# Swapping side chains on a minibinder for dihydrofolate reductase

The target is a bacterial dihydrofolate reductase.

Target sequence: MSARLPRLVLVVAVAANGVIGREGGLPWRLSADLRRFKQITLGKPVVMGRKTWESIGKPLPGRHNIVVTRRRDFHLDDAAVSVVHDLDGALAAAGEVAEVMIIGGAEIYALALPRAQLVELTRVHAEVAGDTRLPEFSTAEWQEIARTEHPADERNDHPMSFVTLQRR

Starting minibinder: DVMDELYELFQEFLRKVKDGKGSAEEFVDKVLEAIRERGENIKESLSRLFFYIVENTPDDEILDELLDAFAKVFRERR

Every structure here is a computed model of target and binder, and every binding outcome is a prediction, not a measurement.

## L67E

Should L67E be adopted, the target is predicted to be held more tightly. In the binder's fourth helix, Leu67 rests against the target's Ser31 and Arg155, a polar setting for a greasy side chain. Glutamate keeps the Arg155 contact, hydrogen-bonds to Ser31 and forms salt bridges with the target's Arg35 and Arg155. Matching that positive charge probably explains the gain, and this mutant becomes the running best.

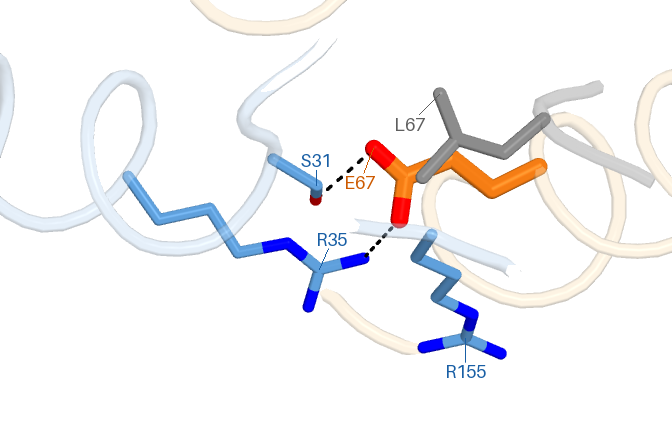
L67E beside Ser31, Arg35 and Arg155, with the old side chain in gray, the new one in orange and target residues in blue. Here and below, any dashes link polar atoms that lie close in one sampled model; the discussion ignores those that don't recur across predictions.

## S47L/E55Q

Per the model, S47L/E55Q probably enhances recognition of the target. Both swaps sit in the binder's third helix. Ser47 hydrogen-bonds to the backbone of the target's Leu26, whereas leucine leans on its Arg29. Gln55 trades glutamate's salt bridge with the target's Arg63 for a hydrogen bond, stays against its Leu60 and exchanges contact with its Lys38 for Phe37. A neutral amide may suit this partly oily spot, though neither swap can take sole credit. Both carry forward.

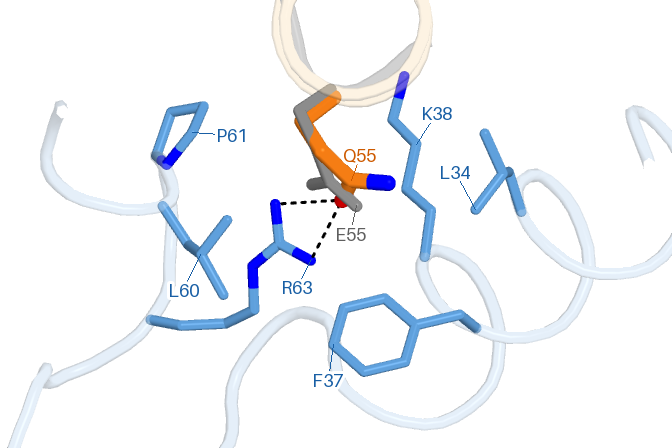
E55Q among the target's Phe37, Lys38, Leu60 and Arg63.

## R48K

The R48K mutant's predicted binding parallels that of the running best. The binder's Arg48, in the third helix, only grazes the target's Gly24, Glu54 and Ser55, and lysine just brushes Gly24 and Ser55. Exchanging positive side chains seems to matter little with so little contact at stake. Arg48 stays.

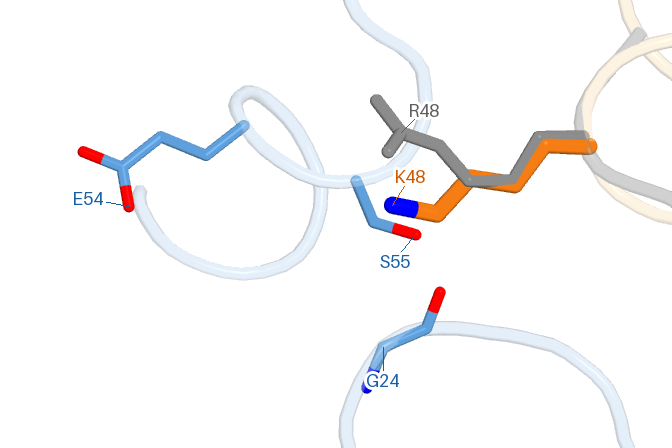
R48K near the target's Gly24, Glu54 and Ser55.

## R48Y/V54F

The R48Y/V54F mutant is likely to bind the target less avidly than the running best. Tyrosine at binder position 48 remains on the fringe. Val54, in the same helix, nestles against the target's Leu34 and Arg35, and phenylalanine extends that reach to Ser31. Meanwhile the binder's Phe50 loses its hold on the target's Ser31 and Leu34. The new ring may be crowding out a neighbor, but the swaps are not tested separately. Neither is kept.

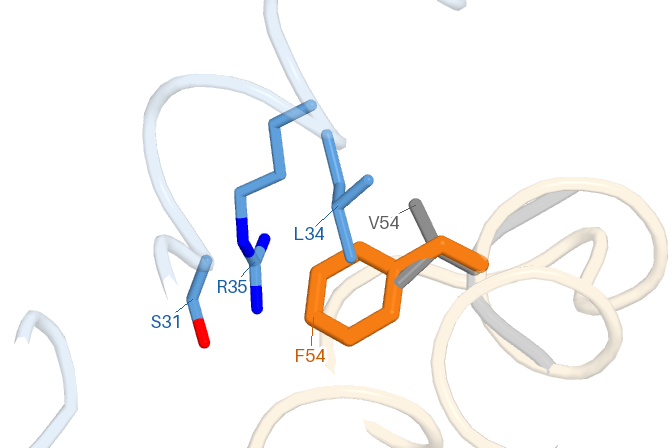
V54F with the target's Ser31, Leu34 and Arg35.

## F51Y/L63W

With F51Y/L63W, binding to the target drops sharply, per the model. Phe51, in the binder's third helix, fills a hydrophobic patch made of the target's Leu34, Phe37, Ile56 and Leu60. Tyrosine loses Phe37 and picks up the target's Leu26, with no hydrogen bond evident for its hydroxyl.

In the fourth helix, Trp63 lies against the target's Arg35 as leucine did, but the binder's Val54 loses contact with that arginine and its Asp64 loses a salt bridge to the target's Arg155. An unpaired hydroxyl, excess bulk or both could be responsible. The pair is dropped.

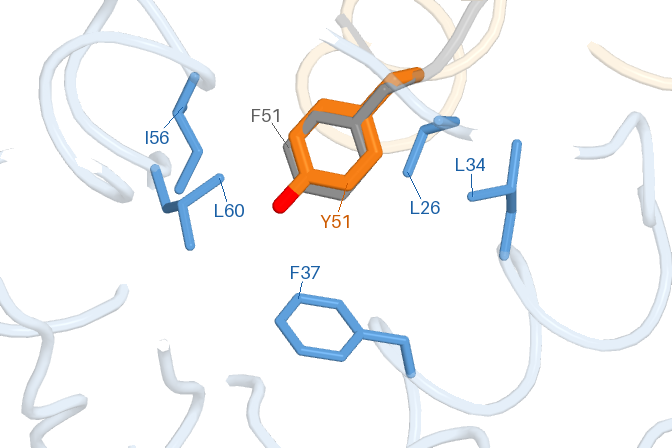
F51Y among the target's Leu26, Leu34, Phe37, Ile56 and Leu60.

## L47N/D64E

Should L47N/D64E be adopted, the target is expected to be held about as tightly as before. Asparagine at binder position 47 gives up leucine's contact with the target's Arg29 and only skims that loop. In the fourth helix, Asp64 has salt bridges to the target's Arg35 and Arg155, which the longer glutamate fails to keep. These losses cost surprisingly little, suggesting that neither set of contacts is essential. The running best is unchanged.

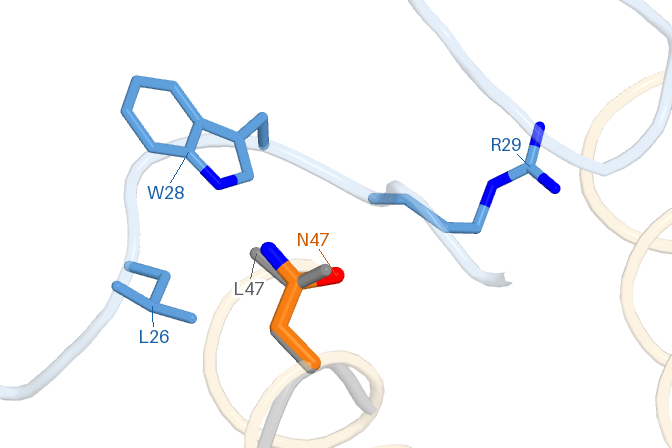
L47N alongside the target's Leu26, Trp28 and Arg29.

## Q55Y

Per the model, Q55Y probably impairs recognition of the target severely. Like the binder's Gln55, tyrosine touches the target's Phe37 and Leu60, and it adds Lys38. However, the hydrogen bond to the target's Arg63 disappears, and the binder's Phe51 parts from Phe37. The ring seems to sacrifice a polar anchor while disturbing the packing next door. Gln55 stays.

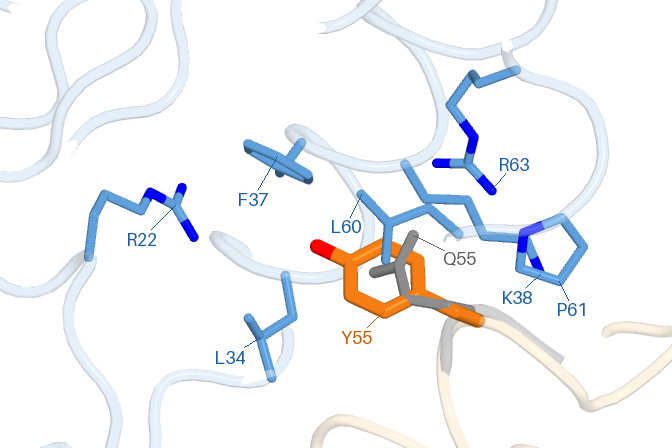
Q55Y with the target's Phe37, Lys38, Leu60 and Arg63.

## F51L

The F51L mutant's predicted binding underperforms that of the running best. Where the binder's Phe51 spans the target's Leu34, Phe37, Ile56 and Leu60, leucine reaches only Ile56. Being hydrophobic is apparently not enough here, as the patch seems to need the breadth of a phenyl ring. Phe51 is retained.

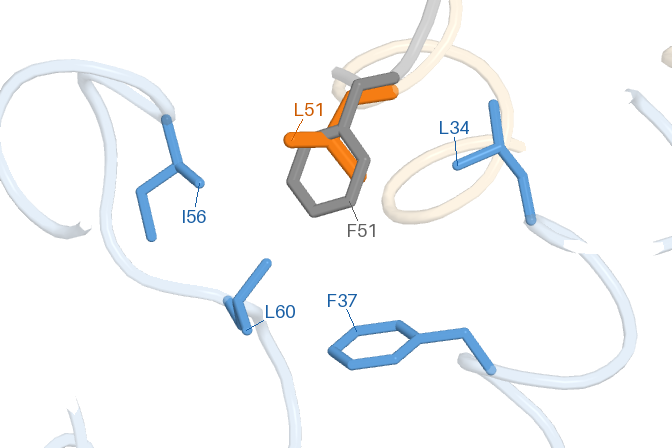
F51L facing the target's Leu34, Phe37, Ile56 and Leu60.

## Q55G

The Q55G mutant is likely to bind the target far less avidly than the running best. Without a side chain, binder position 55 loses both its packing against the target's Phe37 and Leu60 and its hydrogen bond to Arg63. Glycine also tends to destabilize helices, which may add to the cost. The swap is discarded.

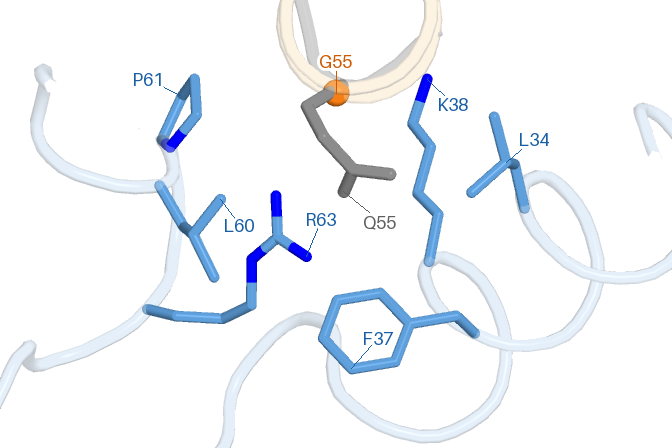
Q55G near the target's Phe37, Lys38, Leu60, Pro61 and Arg63.

## Q55D

With Q55D, binding to the target drops, per the model. Aspartate at binder position 55 forms a salt bridge with the target's Arg63 but lacks glutamine's contacts with Phe37 and Leu60, probably because it is shorter. Keeping a link to the arginine may be why it fares less badly than glycine or tyrosine, yet charge does not appear to replace the packing. Glutamine remains.

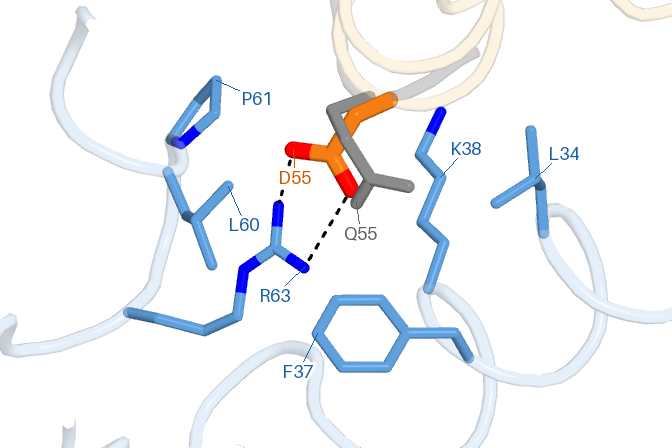
Q55D with the target's Phe37, Leu60 and Arg63.

## Q55W/N56V

Should Q55W/N56V be adopted, the target is predicted to be held much more weakly. The binder's Trp55 looks well connected, touching the target's Leu34, Phe37, Ile56 and Leu60 and making backbone-mediated hydrogen bonds with Leu34 and Arg63. But the binder's Phe51 loses Phe37, Ile56 and Leu60, shifting toward the target's Leu26. At binder position 56, valine meets the target's Pro61 just as asparagine did.

Tryptophan seems to compete with Phe51 for the same patch, although a cost from valine cannot be excluded. Neither swap carries forward.

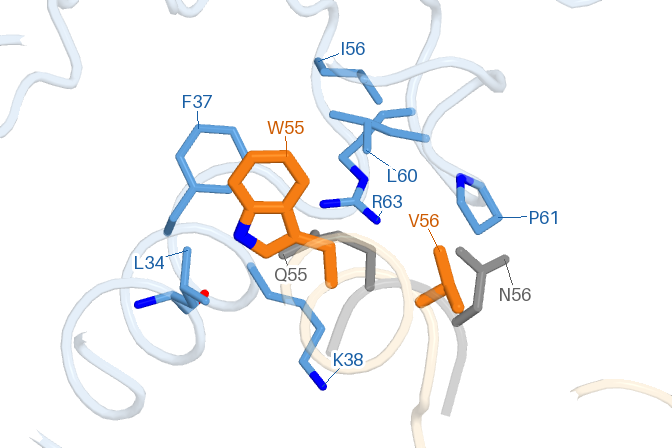
Q55W/N56V among the target's Leu34, Phe37, Ile56, Leu60, Pro61 and Arg63.

## L47F/E67Q

Per the model, L47F/E67Q probably impairs recognition of the target. Phenylalanine at binder position 47 leaves the target's Arg29 for its Arg22 and Pro27. The binder's Gln67 hydrogen-bonds to the target's Ser31 and Arg35 and to the backbone at Trp28 and Arg155, but it cannot make glutamate's salt bridges. Losing the charge is a plausible cause, given the result for L67E, though the new ring may contribute. Both swaps are set aside.

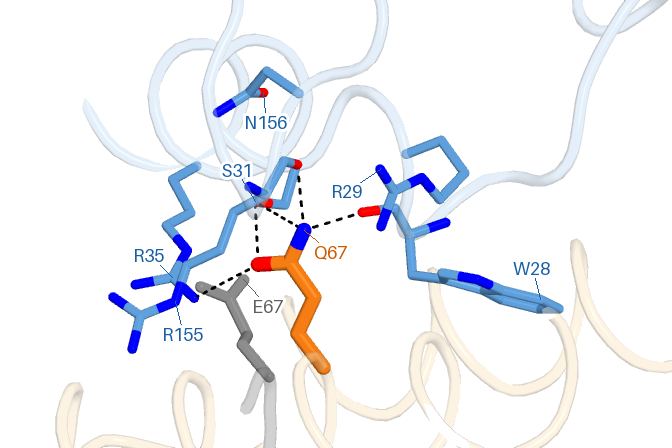
E67Q with the target's Trp28, Ser31, Arg35 and Arg155.

## D64S

The D64S mutant's predicted binding outperforms that of the running best. Serine gives up the salt bridges from the binder's Asp64 to the target's Arg35 and Arg155, and instead hydrogen-bonds to Arg155 through side chain and backbone. The binder's Asp60 now pairs with Arg35, while its Glu67 rests against the target's Ser31 without the earlier hydrogen bond.

With other binder acids serving both arginines, a small neutral residue may fit better than either aspartate or glutamate. This mutant becomes the running best.

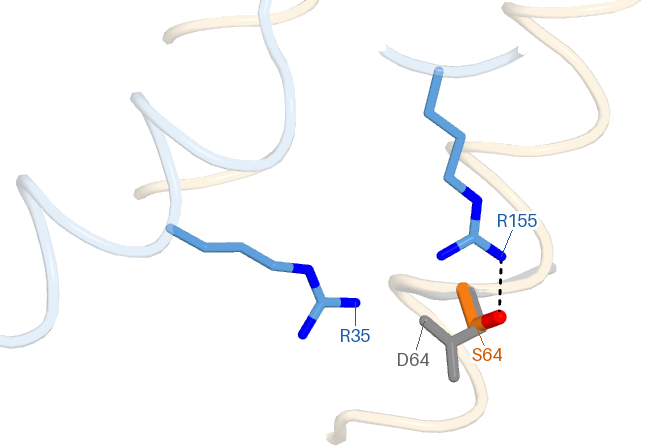
D64S beside the target's Arg35 and Arg155.

## F50L/F74M

The F50L/F74M mutant is likely to bind the target about as well as the running best. In the binder's third helix, Leu50 keeps phenylalanine's contacts with the target's Arg29 and Leu34 but loses Ser31. In the fourth, Met74 lies along Arg29 as Phe74 did. The binder's Ser64 also moves a hydrogen bond from the target's Arg155 to Arg35. Nonpolar side chains without rings seem adequate at both sites, but with no gain, the phenylalanines stay.

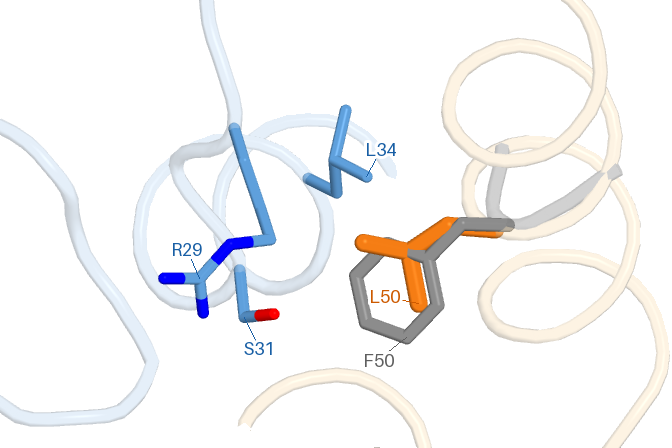
F50L with the target's Arg29, Ser31 and Leu34.

## K43R

With K43R, binding to the target holds steady, per the model. Lys43, in the binder's third helix, has no lasting contact with the target, whereas arginine reaches its Asp157 to form a salt bridge. The contacts don't explain why this brings no benefit, though exposed ion pairs often add little in water. Lys43 stays.

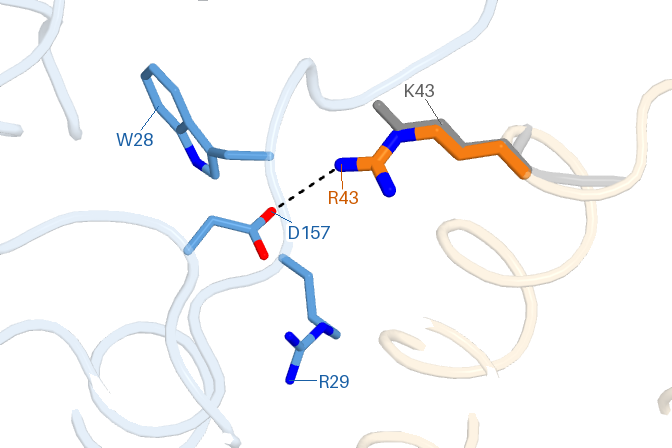
K43R near the target's Trp28, Arg29 and Asp157.

## D1S/K43R

Should D1S/K43R be adopted, the target is expected to be held about equally tightly. At the binder's N-terminus, neither Asp1 nor serine engages the target consistently. The binder's Arg43 again pairs with the target's Asp157, and again there is no clear payoff. Neither swap is kept.

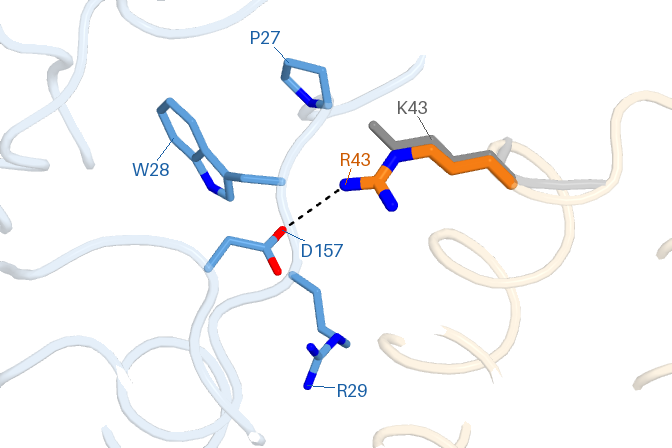
K43R, from the D1S/K43R mutant, near the target's Pro27, Trp28, Arg29 and Asp157.

## The final design

The best design overall carries S47L/E55Q/D64S/L67E. It is predicted to bind far better than the starting minibinder, and its interface is modeled with confidence.

Final sequence: DVMDELYELFQEFLRKVKDGKGSAEEFVDKVLEAIRERGENIKESLLRLFFYIVQNTPDDEILSELEDAFAKVFRERR

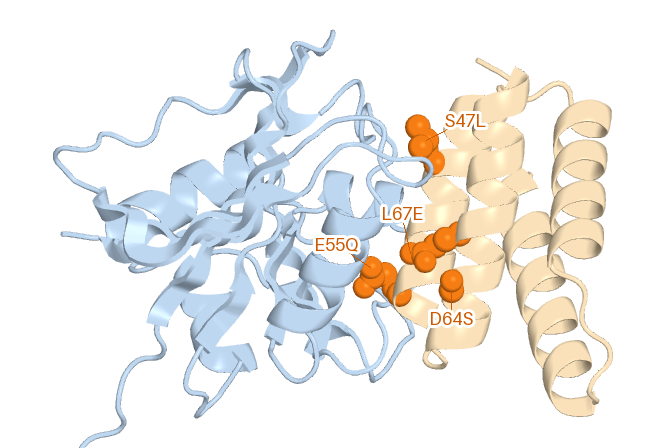
The whole final complex, with the target in pale blue, the binder in pale orange and the side chains that differ from the start as orange spheres.

## What this target wants from a binder

The predictions favor a well-filled hydrophobic patch with polar partners around it. On the binder's third helix, position 51 does best as phenylalanine, covering the target's Leu34, Phe37, Ile56 and Leu60. Position 55 favors glutamine, which is long enough to meet Phe37 and Leu60, able to hydrogen-bond to the target's Arg63 and slim enough to leave Phe51 in place. The binder's Val54 and Phe50 add nonpolar contact with the target's Leu34.

On the fourth helix, the models favor glutamate at position 67, paired with the target's Arg35 and Arg155, and a small polar serine at 64. The binder's Asp60 and Asp68 supply further charge for those arginines. Binder positions 1 and 43 look tolerant, as do 47, 48, 50 and 74 for the modest swaps tried.

The predictions argue against shrinking binder position 51 or 55, or placing a large ring at 55. Tyrosine at 51, extra bulk at 54 or 63 and loss of the charge at 67 are also suspect, though each is seen only alongside another swap. Above all, a new contact is a poor bargain in these models when it pushes a well-seated neighbor out of place.